# Editing an antibody against a DUF6894 protein

The target is a DUF6894 domain-containing protein from Bradyrhizobium.

Target sequence: MPRYYFHYRDGSSIFEDVVGEVFADASLAIQHATKIARELVRGGEPTNAAIVVVEGGQHLFEVPLGEQGD

Starting antibody Fv, with its heavy (H:) and light (L:) chains each numbered sequentially: VH: EVQLQQSGPELVKPGASVKMSCKASGYTFATHAMHWVKQKPGQGLEWIGYIFSLLNSLKYNEKFKGKATLTSDKSSSTAYMELSSLTSEDSAVYYCARVSRGHYWGQGTLVTVSA VL: DIVMTQSPATLSVTPGDRVSLSCRASQSIGNDLHWYRQKSHESPRLLIKYASTLESGIPSRFSGSGSGSDFTLSINSVEPEDVGVYYCQNKENGRLTFGSGTKLEIK

Predicted structure:
């Protein structure tokens, strides 16, 4: 099963996931990224940020933290 | 209110190791990076690295790789830094800091390396 | 790697003086530049964030300006409590970079 990485982009800054997580497919990885994004929003992180899902060195998908009253 | 409470001063011998702590309160610990900063007596501020536990994100200043080890415990909202193979060059005050959406510093931990 | 150079290294002034402290980045950092003051035996305290935004609870005599690679912290009337070391700081990709510091002294 592929290993997916979940980097956090906040403006021009990227916090790299140095561990990653194994999932059967990208759909499950995206669900995991959504959970991380939800936790960051509850922790007060800005909504103009995103989780970047990476597999095999390729950026597959971005999960935005969303908008807060925009 | 956000507070960062660091462990007390350490007097240690050359060649030993020391592990210090930074306990966070007033916010969700795992959702913010915790930075560590060194300041030798009468000198400037030098970034050591960060740990961001929710994201499994960890980064070191290259100068401190092999010297510093950053860990954390989410259940106690505590970040740790271990310094190994201590020399007199490691004698300093060490700060923990949160610099995301606010700027909060611990009070510092004094490490004195003395034969 | 970003290097931040502060000048002057030391500034000796009389209370009431207007002063300016310089911070120069080795490459453009936009407005991602923050100013701290560190008093003797204390942790650094944030004064100015994002080059020009005054932190809550900081006196209005402090102001910041600049963008790109050249930044200035100004104190329009120095008070004795302003003695300390002033640092500029940038954050990029989680890495913190600090300037060399300017020591402010009262004559």
């Amino acid at each position: 099963m592929p290993r997916y990485y979940f980097h956090y982009r906040d403006g021009s800054s990227i916090f790299e996931d140095v561990v990653g997580e194994v999932f059967a497919d990208a759909s499950l990885a995206i669900q995991h990224a959504t959970k991380i994004a939800r936790e960051l929003v509850r922790g007060g992180e800005p909504t103009n940020a995103a989780i970047v899902v990476v597999e095999g060195g390729q950026h597959l998908f971005e999960v935005p933290l969303g908008e807060q009253g925009d | 209110e956000v507070q960062l409470q660091q462990s007390g001063p350490e007097l240690v011998k050359p060649g030993a190791s020391v592990k210090m702590s930074c306990k966070a309160s007033g916010y969700t610990f795992a959702t913010h990076a915790m930075h560590w900063v060194k300041q030798k007596p009468g000198q400037g501020l030098e970034w050591i690295g960060y740990i961001f536990s929710l994201l499994n994100s960890l980064k070191y200043n290259e100068k401190f790789k092999g010297k510093a080890t950053l860990t954390s415990d989410k259940s106690s909202s505590t970040a740790y830094m271990e310094l190994s193979s201590l020399t007199s060059e490691d004698s300093a005050v060490y700060y923990c800091a949160r610099v995301s959406r606010g700027h909060y510093w611990g009070q510092g931990t004094l490490v004195t390396v003395s034969a | 790697d970003i290097v931040m150079t502060q000048s002057p290294a030391t500034l000796s002034v009389t209370p009431g003086d207007r002063v300016s402290l310089s911070c120069r980045a080795s490459q453009s950092i936009g407005n991602d530049l923050h100013w701290y003051r560190q008093k003797s035996h204390e942790s650094p305290r944030l004064l100015i964030k994002y080059a020009s935004t005054l932190e809550s609870g900081i006196p209005s005599r402090f102001s910041g300006s600049g963008s790109g690679s050249d930044f200035t912290l100004s104190i329009n009337s120095v008070e004795p409590e302003d003695v300390g070391v002033y640092y500029c700081q940038n954050k990029e990709n989680g890495r913190l970079t600090f300037g060399s510091g300017t020591k402010l002294e009262i004559k």

All the structures and binding outcomes here come from computation, not from measurement.

## The light-chain loop and the target helix

What L:E92Y does, basically, is leave predicted binding as it was. In CDR-L3, L:Glu92 only grazes target Ser13, while tyrosine rests against target Ser12. The new contact brings no clear benefit, so the starting design remains the running best.

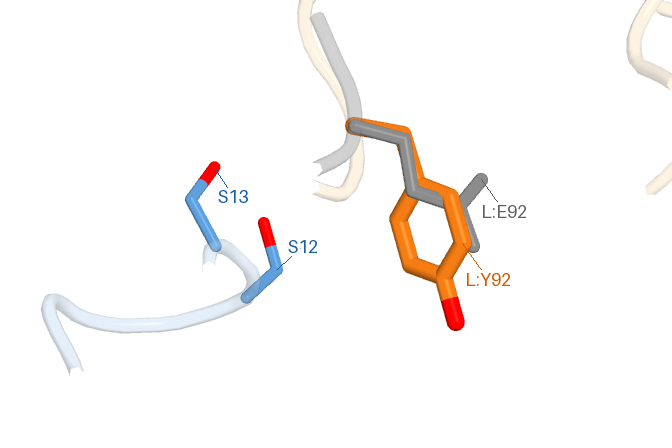
L:E92Y beside target Ser12 and Ser13, with the old side chain gray, the new one orange and target residues blue. Each close-up shows one of several predicted models, with close polar atoms joined by dashes; the description keeps to bonds found in a majority of the models.

H:L54P is expected to weaken binding sharply. H:Leu54, in CDR-H2, lies against Ile36, Glu39 and Leu40 of the target helix. The proline variant cannot be placed reliably, so its contacts are unknown. Proline may give up leucine's hydrophobic reach and also distort the loop.

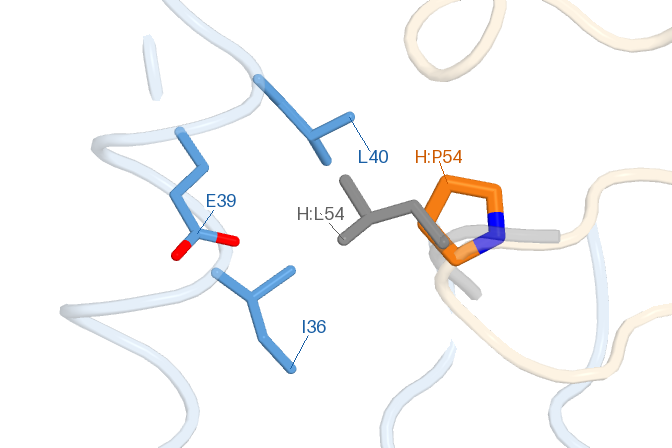
H:L54P with target Ile36, Glu39 and Leu40.

Relative to the running best, H:T31H is predicted to bind worse. H:Thr31, in CDR-H1, sits against target Leu40 and Gly43. Histidine instead leans on target Glu39 and hydrogen-bonds to its backbone, while neighboring H:His32 loses its hydrogen bonds to target Gly43 and Glu45. The bulky ring may change how the loop sits on the helix.

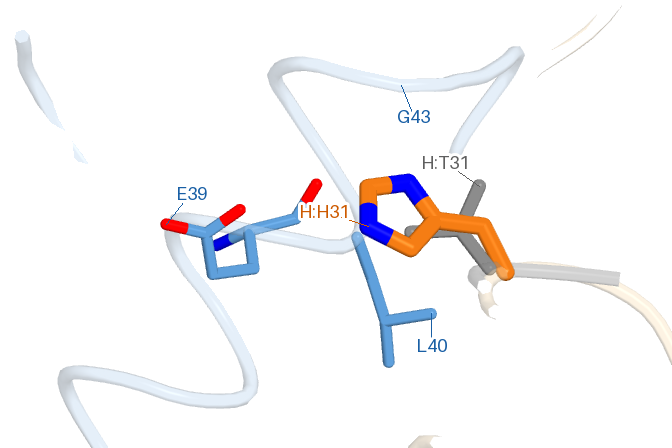
H:T31H with target Glu39, Leu40 and Gly43.

## Around target Phe15 and Tyr8

What L:G94P does is boost predicted binding, and it becomes the running best. L:Gly94 only skims target Ser13 and Phe15, whereas proline packs against the Phe15 ring. A small nonpolar side chain probably covers surface that glycine cannot, and may steady CDR-L3 as well.

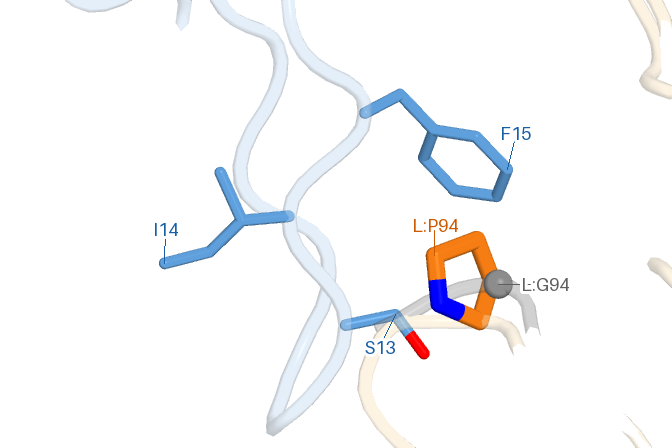
L:G94P with target Ser13, Ile14 and Phe15.

H:F52I is expected to weaken binding greatly. H:Phe52, in CDR-H2, bridges Tyr8 and Phe15 on the target's strands and Leu40 on its helix. Isoleucine keeps only Phe15, and a new hydrogen bond from H:Tyr50 to the target's Glu16 backbone does not compensate. Being hydrophobic seems insufficient here without the breadth of a ring.

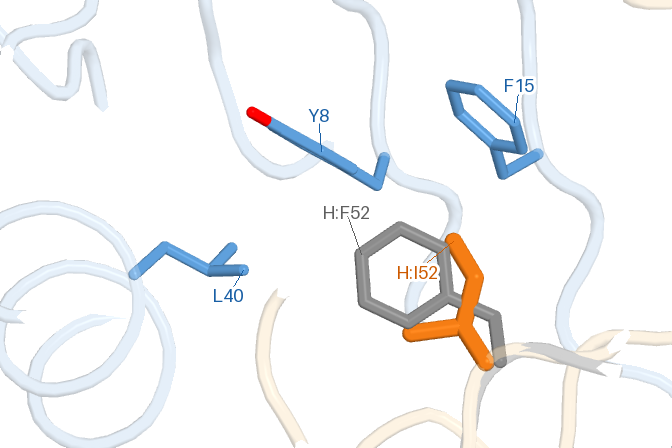
H:F52I with target Tyr8, Phe15 and Leu40.

Relative to the running best, H:Y50R/H:L54P is predicted to bind far worse. Before these CDR-H2 edits, H:Tyr50 meets target Phe15 and H:Leu54 meets target Glu39 and Leu40. Afterward, no dependable structure of the complex emerges. The proline was already very costly alone, so arginine's effect cannot be read from this pair.

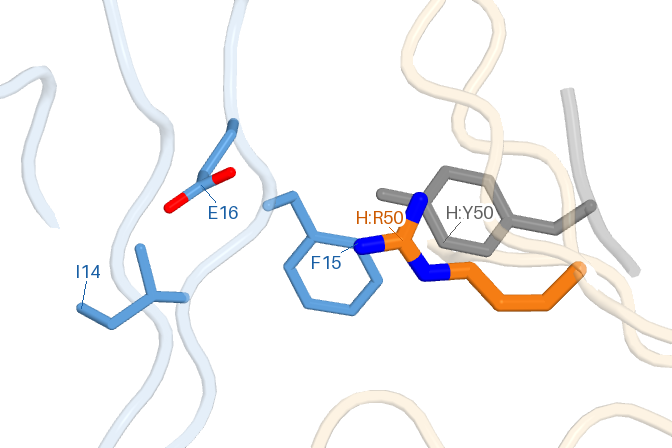
H:Y50R with target Ile14, Phe15 and Glu16.

What H:L55G/H:S57G does is cut predicted binding steeply. H:Leu55 packs against target Tyr8, while H:Ser57 touches target Phe15 and hydrogen-bonds to the Glu16 backbone. The glycines make only glancing contacts, and H:Arg101 loses a salt bridge to target Asp10. Lost packing and a floppier CDR-H2 are both plausible causes, and neither edit can be singled out.

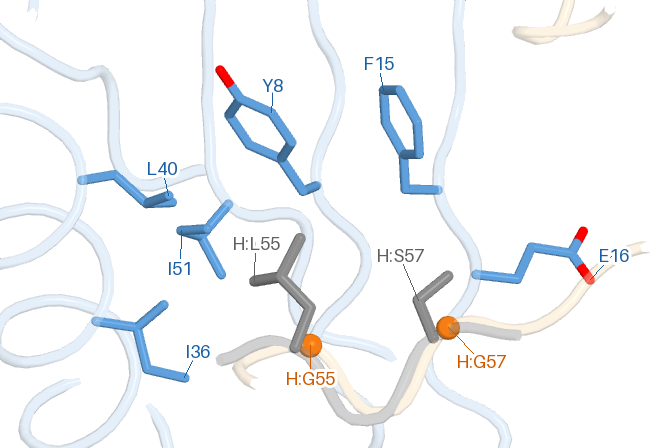
H:L55G/H:S57G with target Tyr8, Phe15, Glu16 and nearby residues.

## The helix end and the neighboring strands

H:T31V is expected to leave binding as is, and it is not kept. Valine resembles threonine with a methyl in place of the hydroxyl. It preserves the contact with target Leu40 and also meets Gly43, which suggests the hydroxyl contributes little.

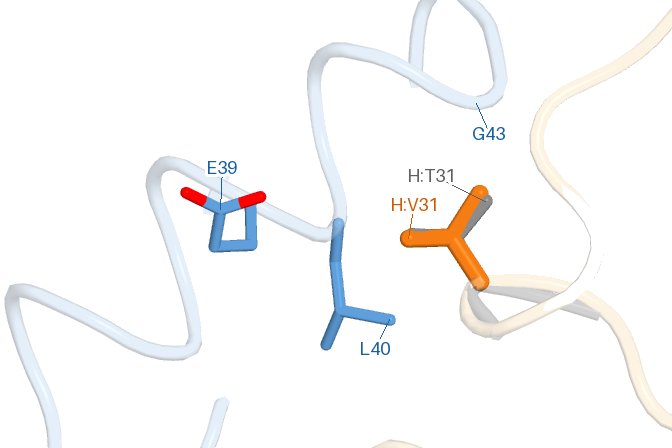
H:T31V with target Glu39, Leu40 and Gly43.

Relative to the running best, H:L55I/L:E92Y is predicted to bind better, and both edits are carried forward alongside L:G94P. H:Ile55 keeps leucine's contact with target Tyr8 and adds Asp17. L:Tyr92 exchanges a faint touch on target Ser13 for packing against Ser12, and H:Arg101 picks up contact with target Glu45. Since L:E92Y made no clear difference earlier, isoleucine's shape may be what helps, but no variant tests it alone.

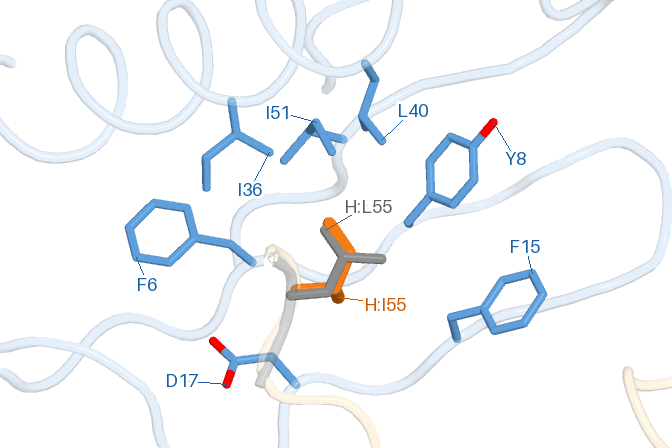
H:L55I with target Phe6, Tyr8, Phe15, Asp17 and nearby residues.

## CDR-L3 and CDR-H3

What L:N93T/L:R95Q does, basically, is leave predicted binding unchanged, so the running best stands. L:Thr93 keeps asparagine's hydrogen bond to target Ser13, which uses the binder's backbone. Neither L:Arg95 nor its replacement holds a lasting contact with the target. New hydrogen bonds from L:Asp32 to target Ser12, and from L:Tyr92 to target Ser12 and Ser13, bring no evident gain.

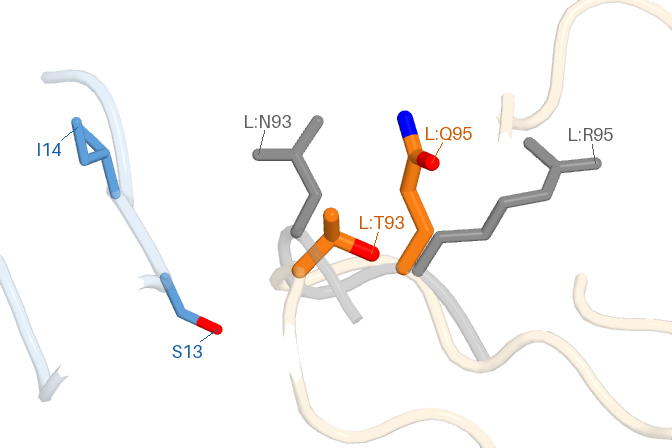
L:N93T/L:R95Q with target Ser13 and Ile14.

L:P94A is expected to leave binding about the same, and proline stays. Proline packs against target Ser13 and Phe15. Alanine retains the Phe15 contact and hydrogen-bonds to Ser13 through its backbone, while other hydrogen bonds appear at target Tyr8 and Ser12. The advantage over glycine may therefore lie in covering Phe15, which either side chain can do.

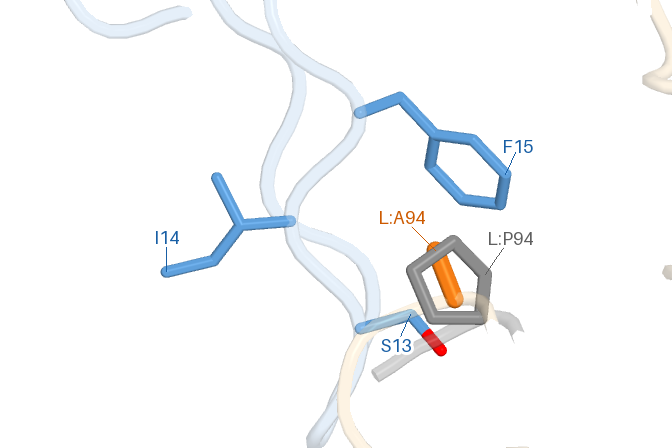
L:P94A with target Ser13, Ile14 and Phe15.

Relative to the running best, H:L58I/H:R101Y is predicted to bind about the same, and it is set aside. H:Leu58 and its replacement both merely brush the target near Val18. In CDR-H3, H:Arg101 lies along target Gly44, Glu45 and Pro46, whereas tyrosine hydrogen-bonds to target Asp10. A positive charge thus seems dispensable here, despite the acidic neighbors.

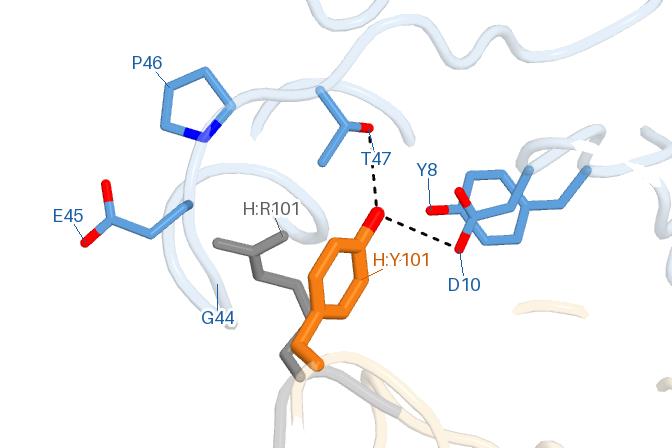
H:R101Y with target Asp10, Gly44, Glu45, Pro46 and nearby residues.

What L:N93S does is leave modelled binding where it was, so asparagine stays. The backbone hydrogen bond from L:Asn93 to target Ser13 gives way to faint contact with Ser12 and Ser13. That bond may be worth little because water can satisfy the same polar groups.

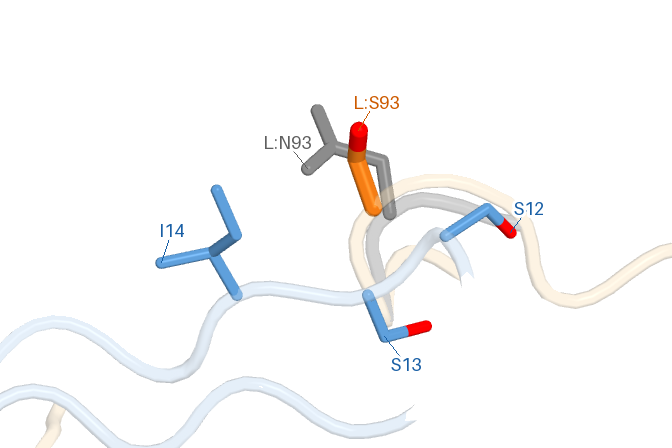
L:N93S with target Ser12, Ser13 and Ile14.

## Along the target helix and strand edge

H:T31I is expected to leave binding as is, and it is not adopted. Threonine touches target Glu39 and Leu40, while isoleucine touches only Glu39. H:His32 loses its hydrogen bond to target Gly43, H:Leu54 loses target Glu39, and H:Arg101 trades target Glu45 for Gly43. The contacts do not explain why these losses are tolerated, and the Gly43 bond now looks unlikely to account for the H:T31H result alone.

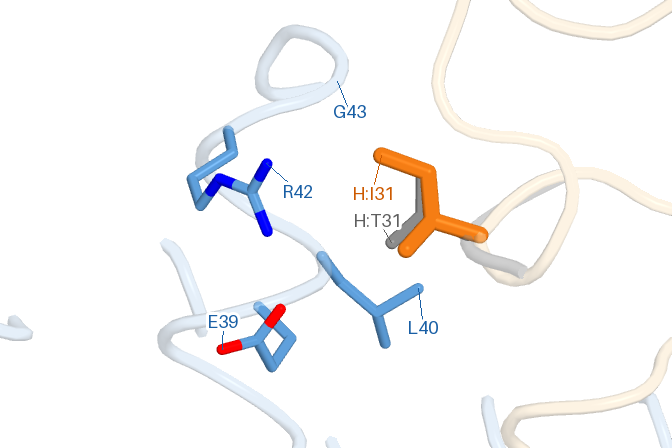
H:T31I with target Glu39, Leu40, Arg42 and Gly43.

Relative to the running best, H:H32Y/H:S57N is predicted to bind much worse. H:His32 and H:Ser57 hydrogen-bond to the target backbone at Gly43 and Glu16, respectively, and the serine also meets target Phe15. The variant yields no trustworthy binding geometry. Both replacements are larger and might crowd the interface, but either could be responsible.

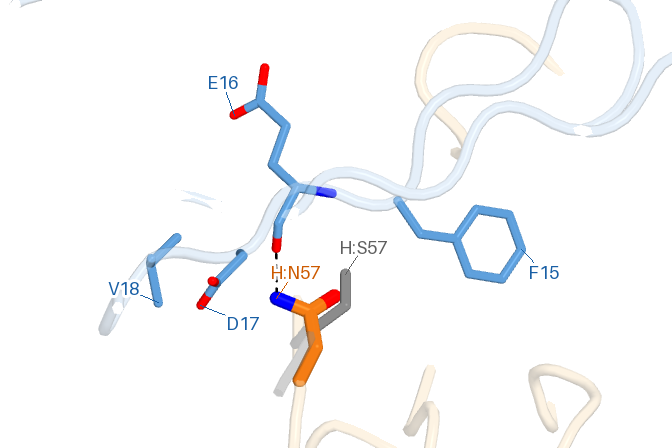
H:S57N with target Phe15, Glu16, Asp17 and Val18.

What L:Y92T does, basically, is leave predicted binding unchanged, and tyrosine is retained. Packing against target Ser12 is replaced by hydrogen bonds from the binder's backbone to target Ser13. With glutamate and threonine each comparable to tyrosine, this position appears undemanding.

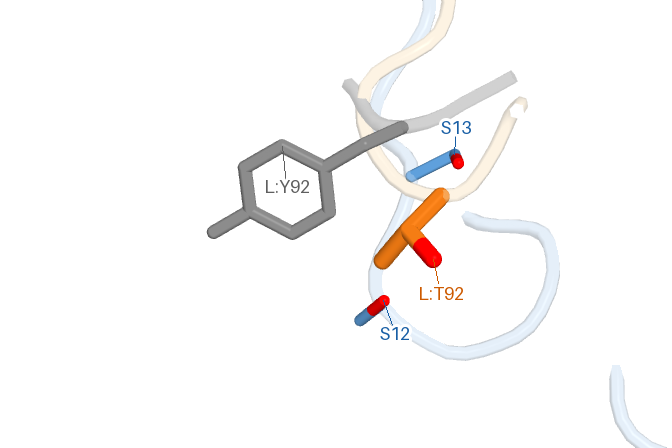
L:Y92T with target Ser12 and Ser13.

H:L54Y is expected to weaken binding. Tyrosine keeps leucine's contacts with target Ile36 and Glu39 but misses Leu40. A long, flat ring probably fits this patch of helix less snugly than a compact aliphatic side chain.

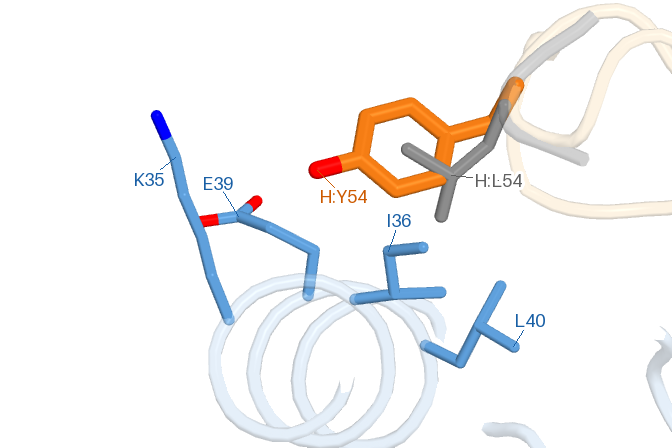
H:L54Y with target Lys35, Ile36, Glu39 and Leu40.

Relative to the running best, H:Y50M/H:N56V is predicted to bind far worse. Yet methionine still meets target Phe15, and valine keeps asparagine's backbone hydrogen bond with target Val18 and its packing against Val19. H:Ile55 even gains contact with target His7 and Ile36. The contacts leave this drop unexplained, and it cannot be assigned to either edit.

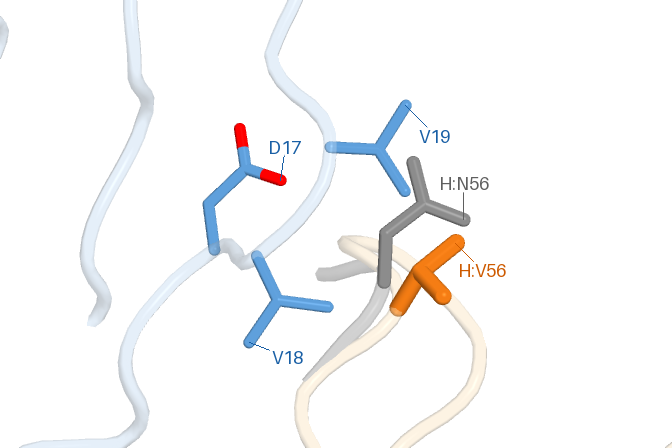
H:N56V with target Asp17, Val18 and Val19.

## The whole interface

The best design overall carries H:L55I/L:E92Y/L:G94P. It is predicted to bind far better than the start, and its interface is modelled with confidence.

Final sequence: VH: EVQLQQSGPELVKPGASVKMSCKASGYTFATHAMHWVKQKPGQGLEWIGYIFSLINSLKYNEKFKGKATLTSDKSSSTAYMELSSLTSEDSAVYYCARVSRGHYWGQGTLVTVSA VL: DIVMTQSPATLSVTPGDRVSLSCRASQSIGNDLHWYRQKSHESPRLLIKYASTLESGIPSRFSGSGSGSDFTLSINSVEPEDVGVYYCQNKYNPRLTFGSGTKLEIK

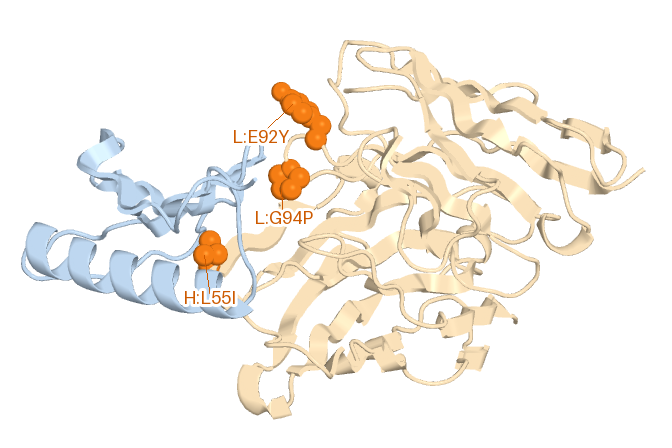
The final complex, with the target pale blue, the binder pale orange and the side chains that differ from the start as orange spheres.

The predictions favor a binder that covers target Tyr8, Phe15 and Leu40 with closely fitting nonpolar side chains, mostly from CDR-H2. That means an aromatic ring at H:52, leucine at H:54 against the helix, and a branched aliphatic residue such as isoleucine at H:55. From the light chain, proline or alanine at L:94 adds cover over target Phe15.

They also favor keeping H:His32, H:Asn56 and H:Ser57, which hydrogen-bond to the target backbone, and H:Tyr50 beside target Phe15, although the evidence for these comes only from paired edits. There is more freedom at L:92, L:93 and apparently H:101, where new hydrogen bonds or different side chains change little. H:31 accepts the beta-branched threonine, valine and isoleucine.

The changes to avoid, by these predictions, are histidine at H:31, isoleucine at H:52, proline or tyrosine at H:54, and glycine at L:94 or at H:55 and H:57 together.